The target, adenosylcobinamide kinase from Bacillales, had this sequence: MVRGTLTFISGGVRSGKTGFAEEWLMNQSCSRLIYLATGVANDSEMEQRIKRHQQDRKDYKNNWLTIEQPRQIEEVLPSIQPGDGVLIDCITTWLANELYEGWAMDDPCFKRENCMHEKERRFHETISSLLKNGTTVVVISNEVLDEPISKIPDVVIYQQWLGMLHQWLVKESDYAYELTYGLAKKWK

The starting binder, a nanobody (VHH) of 124 residues, had this one: QVQLVESGGGLVQPGGSLRLSCAASGFTFSKYAMNWVRQPPGKGLEWVSGIDSSGGTKTYADSVEGRFTIIRDNDKKMVYLQMTSLKTEDTAVYYCAREYNSSGYVGGGYVIVEGQGTQVTVSS

A model of the two together, with the target as the first chain:
Amino acid sequence: MVRGTLTFISGGVRSGKTGFAEEWLMNQSCSRLIYLATGVANDSEMEQRIKRHQQDRKDYKNNWLTIEQPRQIEEVLPSIQPGDGVLIDCITTWLANELYEGWAMDDPCFKRENCMHEKERRFHETISSLLKNGTTVVVISNEVLDEPISKIPDVVIYQQWLGMLHQWLVKESDYAYELTYGLAKKWK
Amino acid sequence: QVQLVESGGGLVQPGGSLRLSCAASGFTFSKYAMNWVRQPPGKGLEWVSGIDSSGGTKTYADSVEGRFTIIRDNDKKMVYLQMTSLKTEDTAVYYCAREYNSSGYVGGGYVIVEGQGTQVTVSS
């Protein structure tokens, strides 16, 4: 079994990163394409984006499957088969979902001892498992790599974890791109 | 292994001229549209010019039209950017870039920037 590849794609809103990721995967001769949506369905704007992506995927030559998984990405592993292409859209939303888990009870994950470290470990292990099983994985981030640090404390915590996550993704990826209006700067 | 090697940059005064060169290898050059893309200091990438695979259609960003000319030589696998009437706002790292897929047309598709680029500095 040939080890799969990891591709990391970052860029701002309207950069074309999702379309690039889709085209990237369709060029990889994957047997099946999976769109892993991390958006939370209780936001009406996010619901409309998820529905539009699902319809677009069904209309393409390649059969895309949509899996909605806002948190605990490891739970999708039983649904993934060797030769699959998996598009994780997006890691910035996933991180927010995990970091602020428990917010409604004033006990978000980032305040609990070892909570985020465990979620980070599980994410790393999930990506590694997909690659070991011959899966082509593309991870999208909605942030540019050089974004300035905010002065708002809760945003600082998110930005710090996002920075560490981006560093890991760039390090472990086989390919990394930064998108600006259809221009893809190849970092590796 | 796609390789694009830019050269010909340098320091020029406003109103000056430069010709940038790009040597291509590792792909069937004549099947791809080619582009020039630049990155001004502290800013993101911006598209400058494109040329279709045959060289028959050339397109330019509004900011450079009339001053820059894109040229390709399919036999030598070279792309050039002839720059004239240079302005300080033209200061940037310039990259030669190919279209991602081999459509042969400029526009509508993704453009991959892979090279080290060549620095152009327009200063008094």

The site combined a helix bearing target Gly19, Phe20, Glu23, Trp24 and Asn27 with strands bearing Tyr177, Leu179 and Leu183 through Lys186. Target Gly16 and Gly182 lay in adjoining loops. Numbering is sequential along each chain and follows no antibody scheme. All structures and binding outcomes here are computational predictions, and none comes from an assay.

At the start, binder Tyr100 and Asn101, in the long CDR3 loop, faced the helix, while binder Tyr110 sat between helix and strands. Binder residues 111 to 114 ran alongside target residues 182 to 186, and the binder's framework residues Val37 and Leu45 touched target Leu183.

## Variant 1: Y100F/Y110G

Y100F/Y110G was predicted to weaken binding greatly relative to the start. Binder Tyr100 had rested against target Phe20, Glu23 and Trp24 and hydrogen-bonded to Asn27. Binder Tyr110 had touched target Gly16, Gly19, Phe20, Leu179 and Gly182, with hydrogen bonds to the backbone of Gly16 and Phe20. The mutations removed a hydroxyl at 100 and the whole side chain at 110. The variant could not be placed reliably, and the two effects could not be separated.

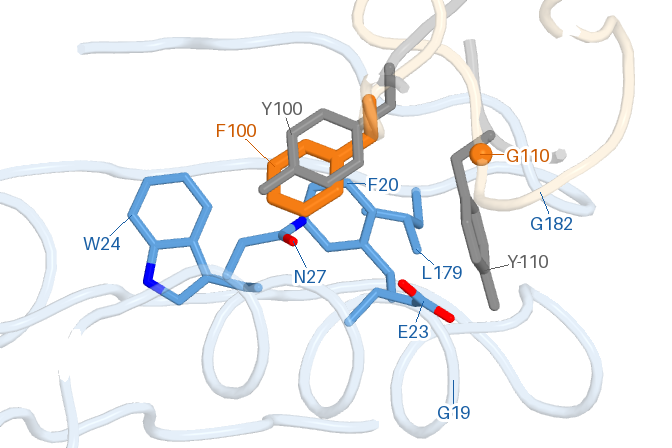
Y100F/Y110G is shown near target Phe20, Trp24 and Leu179, with old side chains gray, new ones orange and target residues blue. Throughout, dashed lines are the polar contacts of just the one model drawn; the description keeps to bonds found in a majority of the models.

## Variant 2: Y110H

Y110H came out far behind the start in the prediction, with no dependable binding mode. Histidine is aromatic, but shorter and more polar than tyrosine. It probably could not both cover the flat, glycine-rich surface and reach the target backbone.

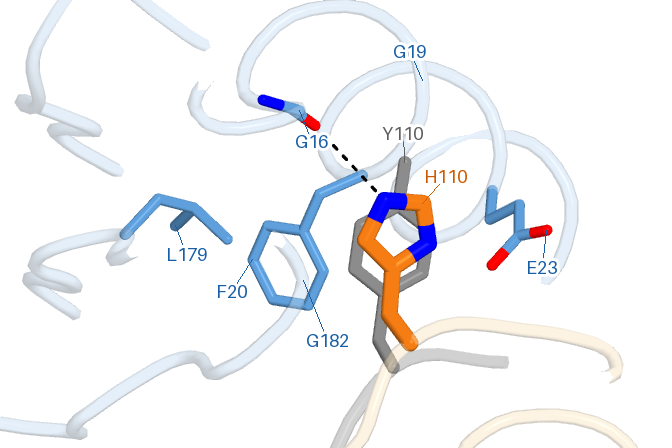
Y110H is shown among target Gly16, Gly19, Phe20 and Gly182.

## Variant 3: Y110N/V111F

With Y110N/V111F, the modelled interaction got much weaker, and the binder's position became uncertain. Binder Val111 had touched target Leu183 and paired its backbone with Gly182 and Ala184. Phenylalanine may have crowded that pairing, although losing the ring at 110 could have been enough.

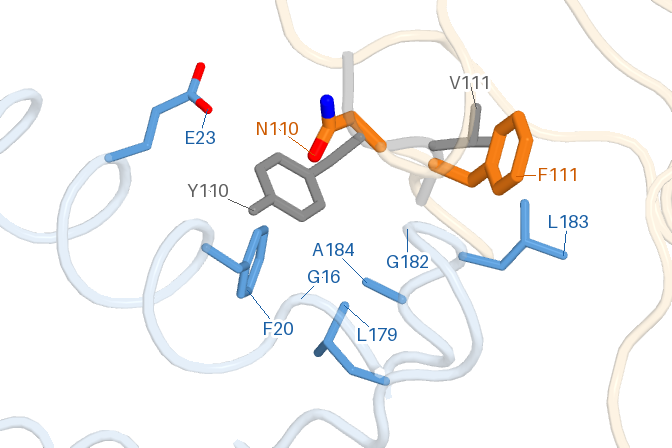
Y110N/V111F is overlaid on the earlier design's pose, near target Phe20, Gly182 and Leu183.

## Variant 4: G109S/I112V

G109S/I112V was predicted to be harmless but no improvement, and was not kept. Binder Ser109 gained a hydrogen bond to target Glu23, where glycine had made no lasting contact. Binder Ile112 had leaned on target Phe20, whereas the shorter valine only grazed Phe20, Tyr177, Ala184 and Lys186. A polar gain may have offset looser packing.

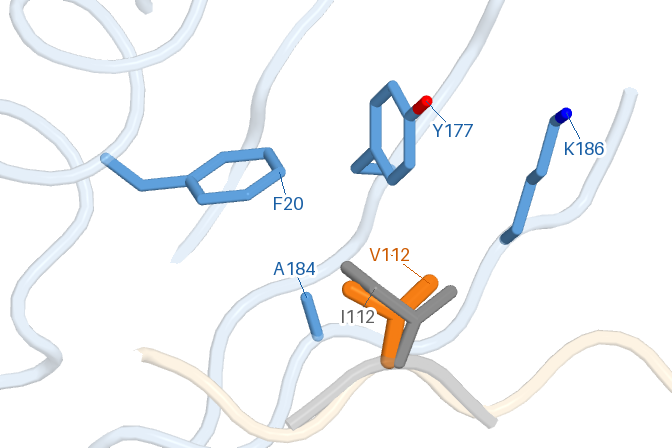
I112V is shown beside target Phe20, Tyr177, Ala184 and Lys186.

## Variant 5: Y100L

Y100L was predicted to strengthen binding and became the running best. Binder Leu100 kept the contacts with target Phe20, Glu23 and Trp24 but gave up the hydrogen bond to Asn27. That bond was evidently dispensable, and a compact hydrophobic side chain may have fitted the helix's aromatic face more comfortably.

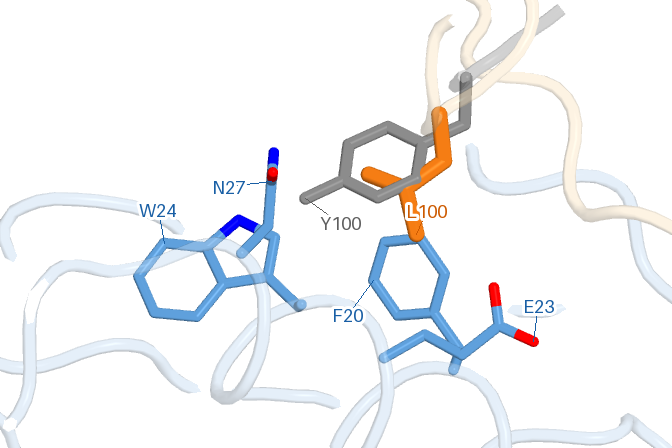
Y100L is shown against target Phe20, Glu23, Trp24 and Asn27.

## Variant 6: Y110L/V111T

Y110L/V111T was far inferior to the running best by the score and gave no trustworthy complex. Leucine at binder 110 offered hydrophobic bulk without tyrosine's flat ring or hydroxyl. Threonine at 111 put a polar group where valine had met target Leu183. Either change could have contributed.

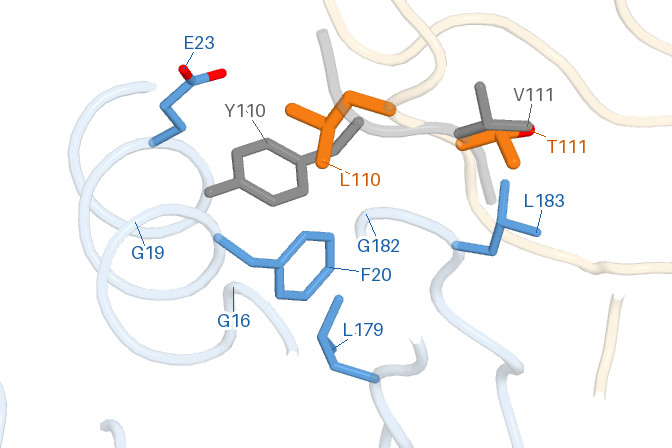
Y110L/V111T is overlaid on the earlier design's pose, beside target Gly16, Phe20 and Leu183.

## Variant 7: S54K/V111P

S54K/V111P came out ahead in the prediction, and both mutations were carried forward. Binder position 54 made no persistent target contact before or after. Binder Pro111 still touched target Leu183 and kept the backbone bond to Ala184, but lost the one to Gly182, as proline has no amide hydrogen.

Nearby, binder Ile112 gained contact with target Tyr177. Binder Leu45 lost target Lys185, and binder Tyr110 lost both its contact with target Leu179 and its bond to Gly16. Proline may have stiffened the loop in a suitable shape, but the contacts did not explain the gain, and neither mutation was tested alone.

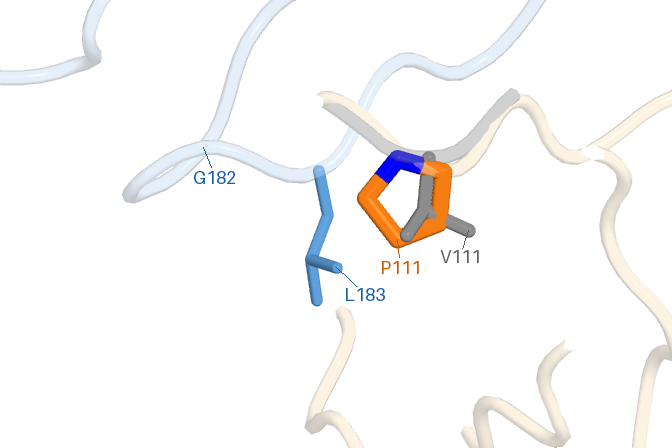
V111P is shown next to target Gly182 and Leu183.

## Variant 8: P111L/I112T

P111L/I112T was predicted to be very harmful, leaving no reliable placement. It removed the proline beside target Leu183 and put a smaller, polar residue where binder Ile112 had met target Phe20 and Tyr177. A looser loop and poorer hydrophobic cover were both plausible causes.

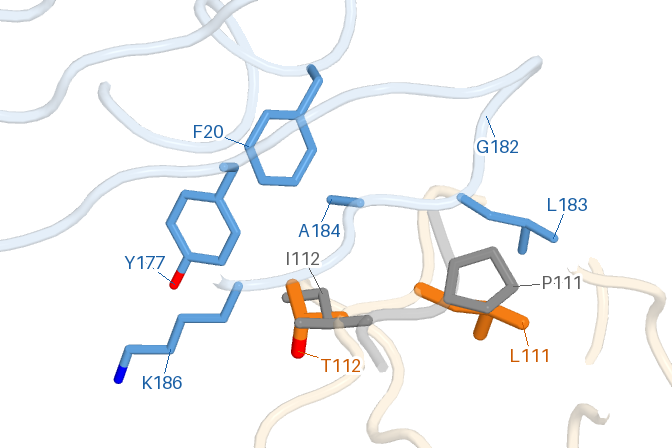
P111L/I112T is shown with target Phe20, Tyr177 and Leu183.

## Variant 9: N101S/V106G

The modelled interaction got stronger with N101S/V106G, which became the running best. In the preceding best, binder Asn101 had hydrogen-bonded only to target Glu23. Ser101 bonded to both Glu23 and Asn27 and also nestled against Glu23, suggesting that a short polar side chain suited this spot. Binder position 106 had no stable contact either way, but glycine may have helped the loop bend, so the credit could not be assigned.

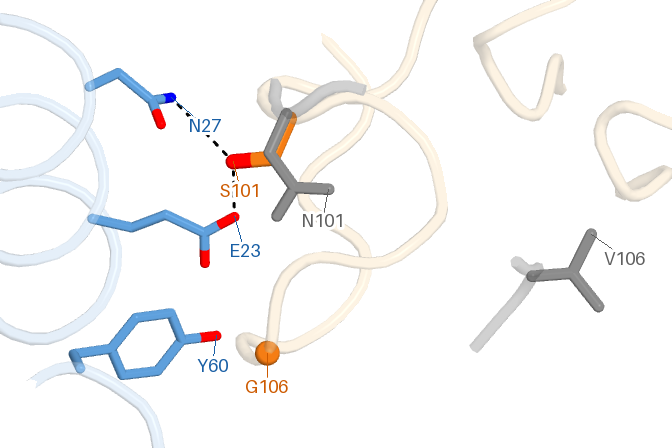
N101S/V106G is shown with target Glu23, Asn27 and Tyr60.

## Variant 10: G107A

G107A left predicted binding about the same and was not adopted. Unlike the glycine, binder Ala107 made a backbone hydrogen bond to target Glu23. Binder Tyr105 also gained contacts with target Met26 and Asn27, including a bond to the Met26 backbone. The added contacts brought no clear advantage, for reasons they did not reveal.

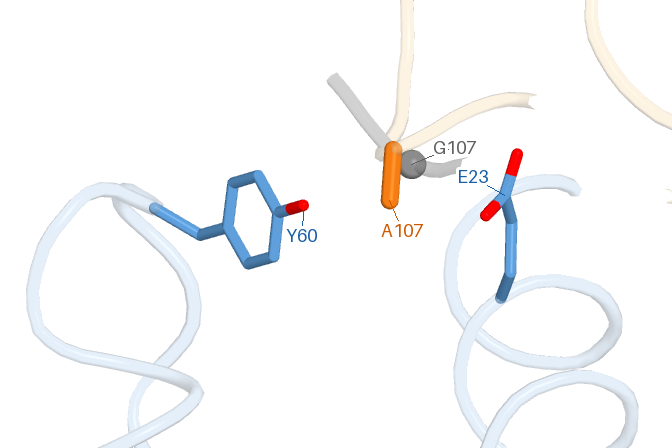
G107A is shown near target Glu23 and Tyr60.

## Variant 11: Y105L/V113K

Y105L/V113K fell far behind in the prediction, and no credible complex emerged. Binder Tyr105 had no consistent contact in the running best. Binder Val113, however, had paired its backbone with target Ala184 and Lys186 and lain against Lys185. A lysine there may have been repelled by the target's lysines, though an effect from 105 could not be excluded.

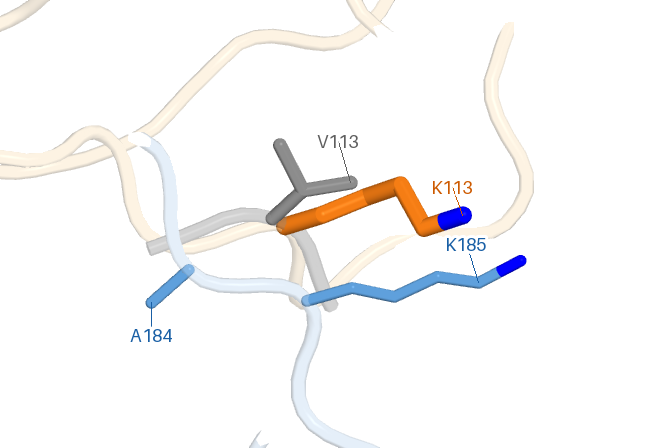
V113K is overlaid on the earlier design's pose, by target Ala184 and Lys185.

## Variant 12: L100D/Y110F

L100D/Y110F was predicted to weaken binding sharply. Binder Asp100 only brushed target Phe20 and Asn27, giving up leucine's packing along the helix, and binder Ser101 lost its hydrogen bonds. Binder Phe110 touched target Gly16, Phe20, Leu179 and Gly182, but lost Gly19, Glu23 and the bond to the Phe20 backbone. A negative charge near target Glu23 and the missing hydroxyl could each have been costly.

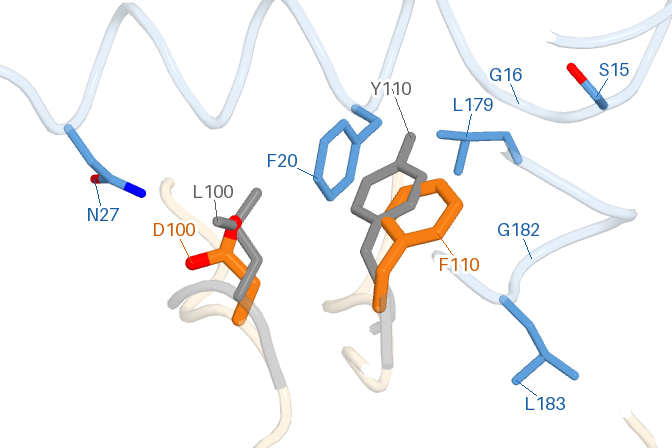
L100D/Y110F is shown with target Gly16, Phe20, Asn27 and Leu179.

## Variant 13: I112M

I112M was inferior by the score. Binder Met112 still reached target Phe20 and Tyr177, but the salt bridge from binder Glu114 to target Lys186 disappeared. Isoleucine branches close to the backbone and favors an extended chain, so it may have held this segment in place better than flexible methionine.

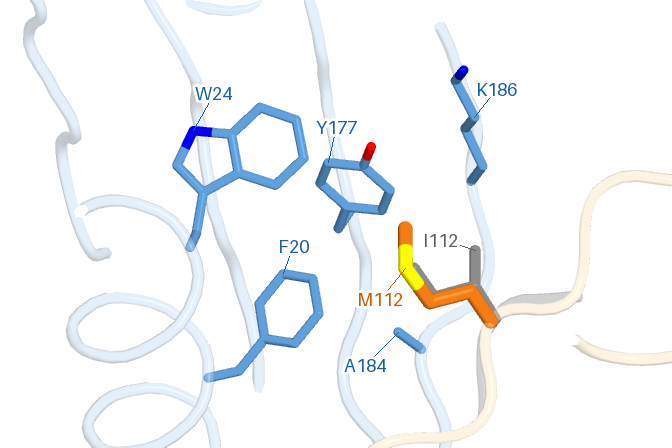
I112M is shown among target Phe20, Tyr177 and Lys186.

## Variant 14: L100H/G108T

With L100H/G108T, the modelled interaction became far weaker. Binder His100 retained leucine's partners and added target Asn27, while binder position 108 remained without a regular contact. Binder Tyr110 lost its bond to the backbone of target Phe20. A polar ring may have suited the aromatic patch poorly, or replacing glycine may have distorted the loop.

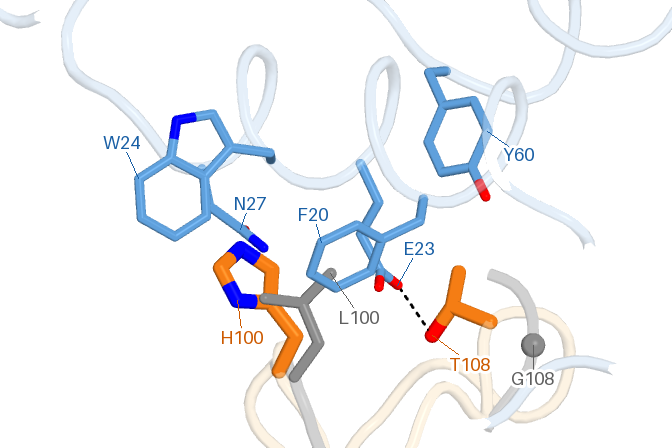
L100H/G108T is shown with target Phe20, Glu23, Trp24 and Asn27.

## Variant 15: L100Y/V113I

L100Y/V113I was predicted to be strongly harmful, and the binder could not be positioned with confidence. Restoring tyrosine at binder 100 reversed an earlier gain. The larger isoleucine at 113 may also have disturbed the backbone pairing beside target Lys185, but its share was unknown.

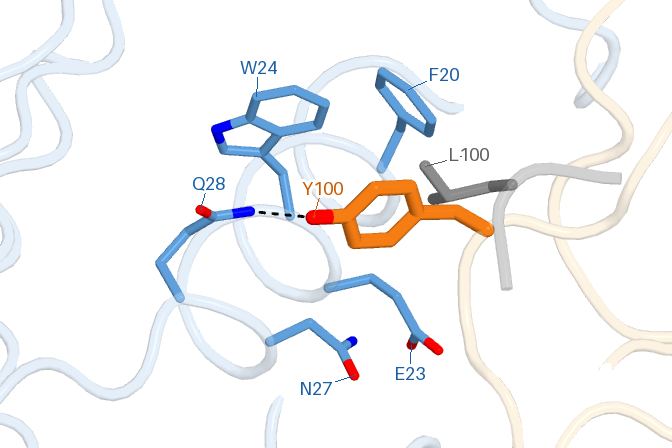
L100Y is shown facing target Phe20, Glu23, Trp24 and Asn27.

## Variant 16: P111I/I112W

P111I/I112W came out far behind the running best in the prediction, without a convincing binding mode. Tryptophan may have been too large for the space binder Ile112 had filled beside target Phe20 and Tyr177. Losing the proline next to target Leu183 may have added to the cost.

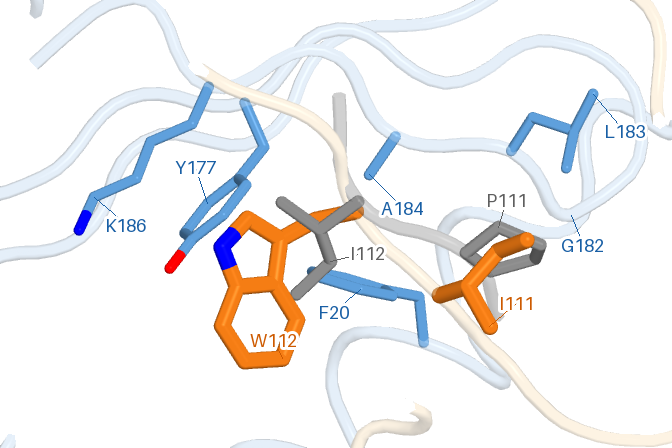
P111I/I112W is shown beside target Phe20, Tyr177 and Leu183.

## The final design

The overall best was variant 9, which carried S54K/Y100L/N101S/V106G/V111P. It was far superior to the start by the score, and its interface was predicted with confidence.

Its sequence was: QVQLVESGGGLVQPGGSLRLSCAASGFTFSKYAMNWVRQPPGKGLEWVSGIDSKGGTKTYADSVEGRFTIIRDNDKKMVYLQMTSLKTEDTAVYYCARELSSSGYGGGGYPIVEGQGTQVTVSS

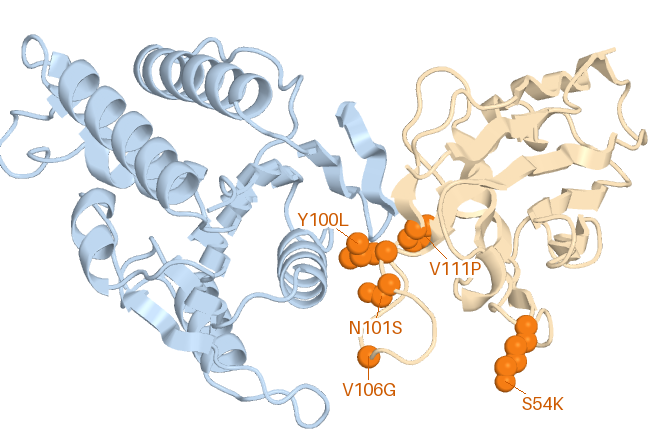
The whole final complex is shown with the target pale blue, the binder pale orange and side chains that differ from the start as orange spheres.

Along the helix, the predictions favored leucine at binder 100, against target Phe20 and Trp24, and a small polar residue at 101, within reach of target Glu23 and Asn27. Serine filled the latter role, although it was tested only alongside Gly106. Between helix and strands they favored tyrosine at binder 110, with its ring against the target's glycines and a hydrogen bond to the Phe20 backbone. Every variant that replaced it fared far worse.

Along the strand, they favored backbone pairing supported by modest hydrophobic side chains. Binder Pro111, which arrived with Lys54, joined Val37, Leu45 and Trp47 around target Leu183. Binder Ile112 covered target Phe20 and Tyr177, binder Val113 paired with target Ala184 and Lys186, and binder Glu114 supplied a countercharge to Lys186.

The predictions argued most directly against replacing binder Tyr110 or putting methionine at 112. On the less certain evidence of paired mutations, they also discouraged charged or polar residues at 100, threonine or tryptophan at 112, and larger or positively charged residues at 113.